Researcher: The surface our nanobody covers on the target, a DUF6879 domain-containing protein, is mostly helical, with a few strand and loop residues.

The target is: MRERPHLNHSTGERLELDVYRADFQQYFWNIGDLGFWKLERQQHFQEPGVESWEAFHRGDWEESLRLLAGPGGHYQEHLKKVADHGFALHRVRVVEEPIVPYLQWELNLLKLKAECGERTRVIGPERVRGLEDEGPLPEIIVLADFVLYEIVYDADGILAGGVRHKEPATVSAWREFIKNLHAEGEEMVEFFRRRVADLSPPDVSGPSAAHR

The starting nanobody is: EVQLLESGGGLVQPGGSLRLSCAASGFPFSFFDLSWVRQAPGKGPEWVSGIGPGKNLTYYADSVQGRFTISRDNSKNTLYLQMNSLRAEDTAVYYCARDDYGPNGHFNFRFSPDSRGQGTLVTVSS

Numbering runs sequentially along each chain, not by an antibody scheme. How does the binder sit?

Modeller: CDR1 lies against target Gln25, Gln26 and Trp29, and CDR2 against target Trp29, Lys81, Asp84 and His85. CDR3 reaches target Glu40, Glu47 and Glu106. Every structure and outcome here is computed, not measured. Each design builds on, and is compared with, the best design so far.

Researcher: What does the binder change p.His106Tyr/p.Arg110His do to the interaction?

Modeller: Nothing notable is predicted, so neither change is kept. In CDR3, His106 hydrogen-bonds to target Glu40 and Glu106. Tyrosine instead rests on target Phe36, while binder Tyr101 loses several aromatic contacts. Neither residue at binder position 110 makes steady contact.

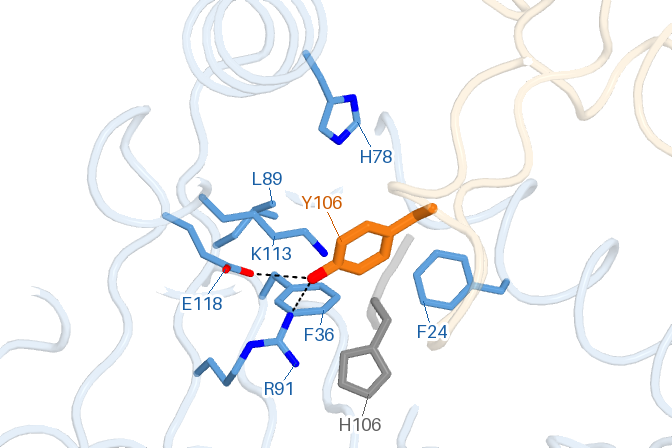
The p.His106Tyr change near target Phe24 and Phe36, with the old binder overlaid on the new pose, old side chain gray, new orange and target residues blue. The close-ups each come from a single predicted structure, whose polar contacts are dashed; only those that persist from model to model count as bonds in the text.

Researcher: Does p.Gly54Val/p.Asn108Arg make it bind better?

Modeller: Yes, predicted binding rises, and both carry forward. Neither old residue makes steady contact. Val54 in CDR2 packs against target Trp29 and His85, hydrogen-bonding to the latter through its backbone, while Arg108 in CDR3 only grazes target Val50. The two contributions cannot be separated.

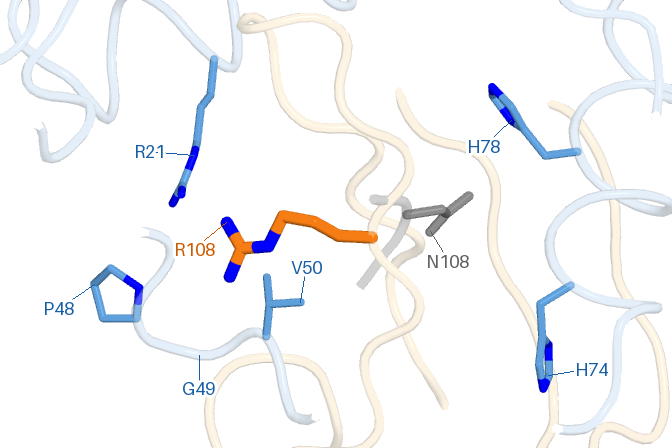
The p.Asn108Arg change near target Pro48, Gly49 and Val50.

Researcher: Does p.Tyr59Phe/p.Gly105Ala reduce binding?

Modeller: Yes, in the prediction, so both are dropped. Phenylalanine lacks the hydroxyl that links CDR2 to target Asp84. In CDR3, alanine loses glycine's backbone hydrogen bonds to target Arg91 and Lys113. Either loss could matter.

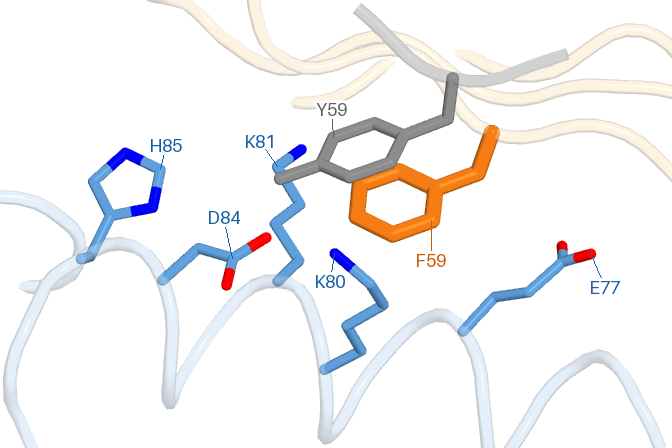
The p.Tyr59Phe change near target Lys81 and Asp84.

Researcher: How does p.Asp33Glu/p.Phe107Arg affect the interaction?

Modeller: The modelled interaction holds, and neither is kept. Glu33 preserves CDR1's salt bridge to target Lys81 but leaves target Trp29. Arg107 in CDR3 trades packing against target Tyr75 for a hydrogen bond to target His78, and brings its positive charge near that lysine.

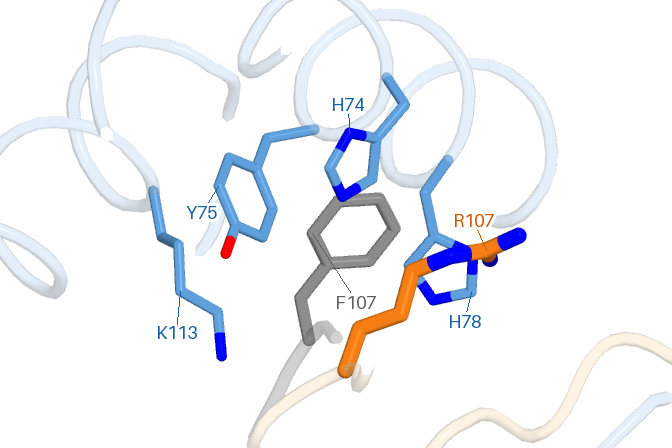
The p.Phe107Arg change near target His74, Tyr75 and His78.

Researcher: Is binding better with p.Phe109Ser?

Modeller: Yes, it is predicted to improve, and serine stays. In this CDR3 position, phenylalanine leans on target His74. Serine instead hydrogen-bonds to target Glu51 and pairs backbone to backbone with target Gly49, apparently anchoring CDR3 to that loop.

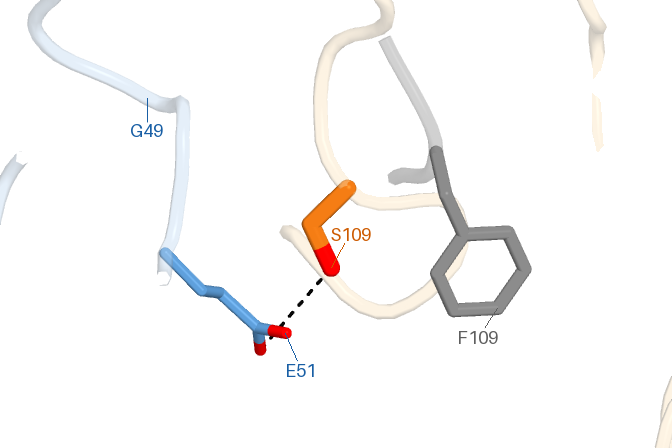
The p.Phe109Ser change near target Gly49 and Glu51, with the old binder overlaid.

Researcher: Does p.Ser109Gly weaken binding?

Modeller: Yes, computed binding falls, so serine remains. Glycine loses both hydrogen bonds. Since phenylalanine and glycine both fare worse, serine's advantage probably lies in those bonds more than in its small size.

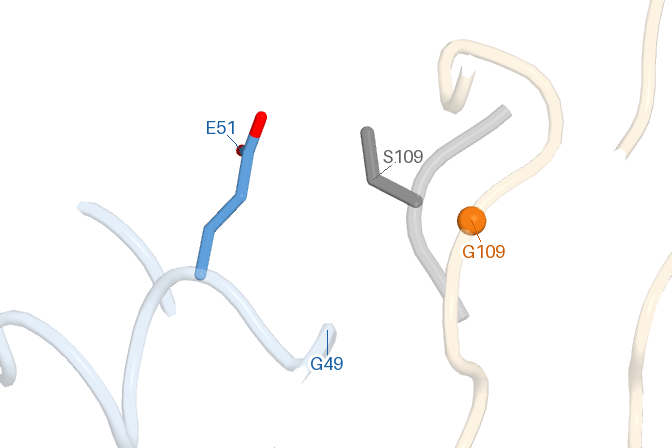
The p.Ser109Gly change near target Gly49 and Glu51.

Researcher: What happens with p.Pro53Leu/p.Gly105Pro?

Modeller: The predicted interaction loosens greatly, and both are discarded. Beforehand, Pro53 in CDR2 rests on target Trp29, and the binder's Gly105 backbone bonds to target Lys113. Afterwards, the binder cannot be placed reliably, so no new contacts explain the drop.

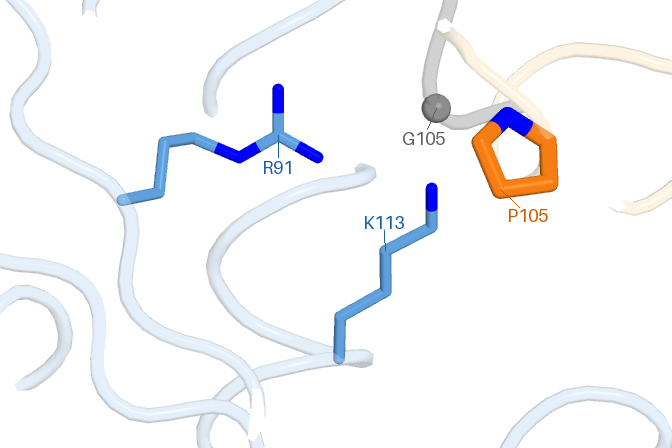
The p.Gly105Pro change with target Arg91 and Lys113.

Researcher: Does p.Tyr59Gln/p.Asn104Trp improve binding?

Modeller: No, it is expected to bind worse, and neither stays. Gln59 loses the hydrogen bond to target Asp84. In CDR3, Trp104 gives up asparagine's bond to target Glu47 for contacts with target Arg21, Lys38 and Leu159. Binder Ser109 also loses its bonds, perhaps because the bulky ring shifts the loop.

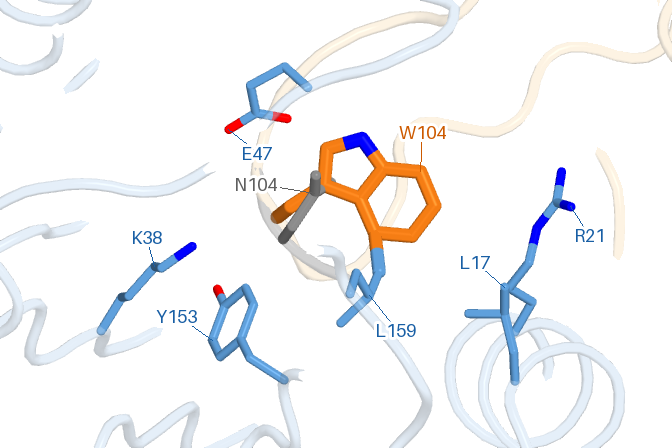
The p.Asn104Trp change near target Arg21, Lys38, Glu47 and Leu159.

Researcher: Does p.Leu34Met reduce binding?

Modeller: No, predicted binding holds, and leucine stays. Neither side chain at this CDR1 position steadily touches the target.

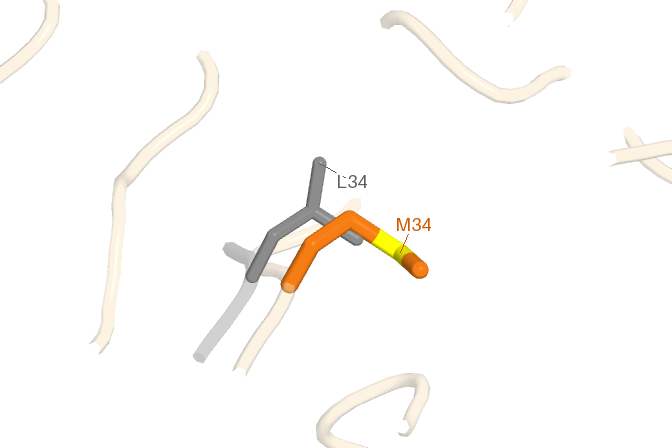
The p.Leu34Met change, with no target residue close enough to draw.

Researcher: Say what p.Gly52Thr does to the interaction.

Modeller: It tightens the modelled interaction greatly and carries forward. Glycine makes no steady contact, whereas threonine packs against target Lys81 and His85 and hydrogen-bonds to the histidine. Its CDR2 neighbour Lys55 now meets that histidine too. Threonine probably fills an empty space while supplying a polar partner.

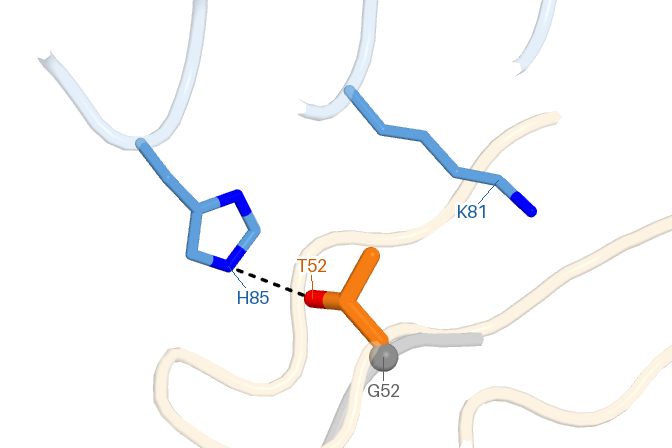
The p.Gly52Thr change near target Lys81 and His85.

Researcher: Does p.Lys55Thr help binding?

Modeller: No, predicted binding worsens, so lysine stays. Thr55 gains a hydrogen bond to target His85, but binder Thr52 loses its own, and binder Leu57 leaves target Asp84. The threonines may compete for one partner.

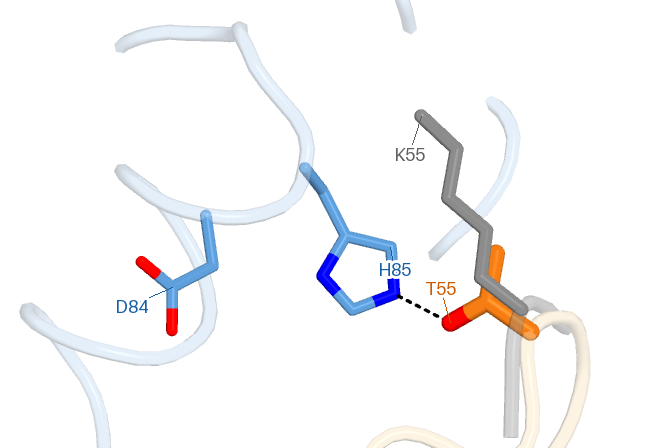
The p.Lys55Thr change near target Asp84 and His85.

Researcher: Does p.Phe32Val/p.Asp99Asn cost any binding?

Modeller: No, computed binding is about the same, and neither is kept. Val32 in CDR1 retains little of phenylalanine's contact with target Gln25. Asn99 in CDR3 loses a salt bridge to target Lys81 but also removes a negative charge beside target Glu77, which may compensate.

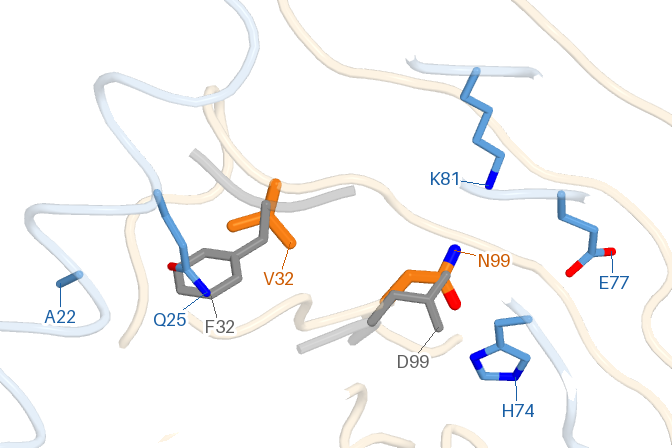
The p.Phe32Val/p.Asp99Asn changes near target Gln25, Glu77 and Lys81.

Researcher: What is the effect of p.Pro28Ile/p.Pro53Leu?

Modeller: The predicted interaction is far weaker, so both prolines stay. They rest on target Ala22 and Trp29 respectively, and without them no trustworthy pose emerges. Both designs containing p.Pro53Leu fare this way, which casts suspicion on it, though it never appears alone.

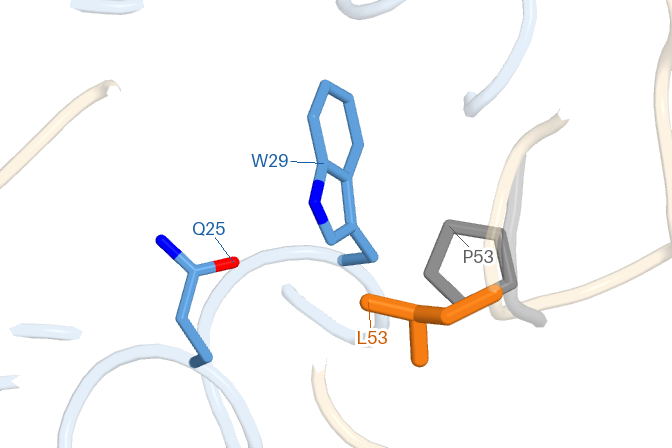
The p.Pro53Leu change with target Gln25 and Trp29.

Researcher: Does p.Pro103Arg make it bind better?

Modeller: Yes, modelled binding goes up, and arginine is kept. Proline in CDR3 lies against target Tyr20 and Phe24. Arginine instead forms salt bridges with target Glu40, Glu47 and Glu106, hydrogen-bonds to target Tyr102, and packs against target Phe45 and Tyr153. Its long, positive side chain seems well matched to this acidic cluster.

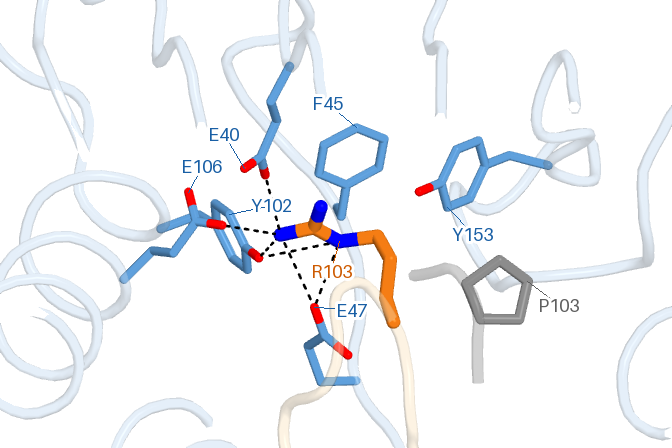
The p.Pro103Arg change near target Glu40, Glu47 and Glu106, with the old binder overlaid.

Researcher: Does p.Phe107Arg alone reduce binding?

Modeller: Yes, predicted binding drops, so phenylalanine stays. Arginine keeps contact with target His74 but loses target Tyr75 and His78, and binder His106 loses its bond to target Glu106. In the earlier paired design, arginine bonds to target His78, which may explain why it is tolerated there.

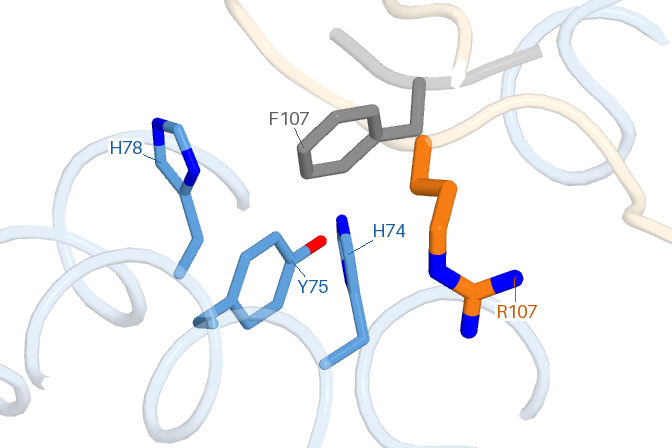
The p.Phe107Arg change near target His74, Tyr75 and His78.

Researcher: Which design is best overall?

Modeller: The one carrying p.Gly52Thr/p.Gly54Val/p.Pro103Arg/p.Asn108Arg/p.Phe109Ser. It is predicted to bind far better than the start, with a confidently modelled interface.

Its sequence is: EVQLLESGGGLVQPGGSLRLSCAASGFPFSFFDLSWVRQAPGKGPEWVSGITPVKNLTYYADSVQGRFTISRDNSKNTLYLQMNSLRAEDTAVYYCARDDYGRNGHFRSRFSPDSRGQGTLVTVSS

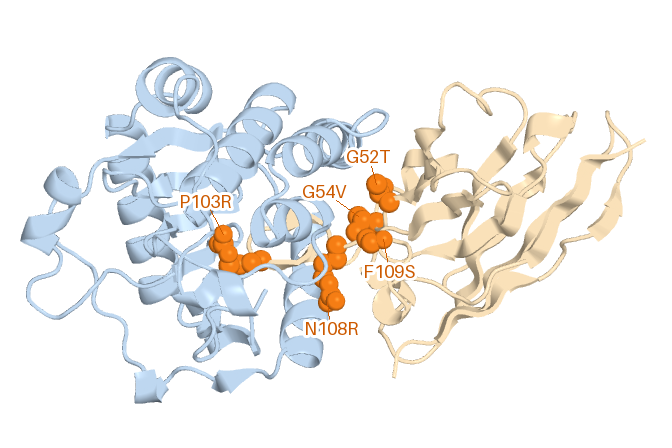
The whole final complex, target pale blue and binder pale orange, with side chains that differ from the start as orange spheres.

Researcher: What does this target want from a binder?

Modeller: In CDR2, the predictions favor a small hydrogen-bonding side chain at 52 against target His85, supported by Lys55. Binder Pro53 and Val54 cover target Trp29, Tyr59 offers its hydroxyl to target Asp84, and an acid at CDR1 position 33 pairs with target Lys81. In CDR3, they favor arginine at 103 for the acidic cluster, an aromatic ring at 107 against target His74, Tyr75 and His78, and serine at 109 beside target Gly49 and Glu51.

They disfavor threonine at binder position 55 and glycine at 109. Less certainly, because these changes come only in pairs, they argue against replacing binder Pro53, Tyr59 or Gly105, or putting tryptophan at 104.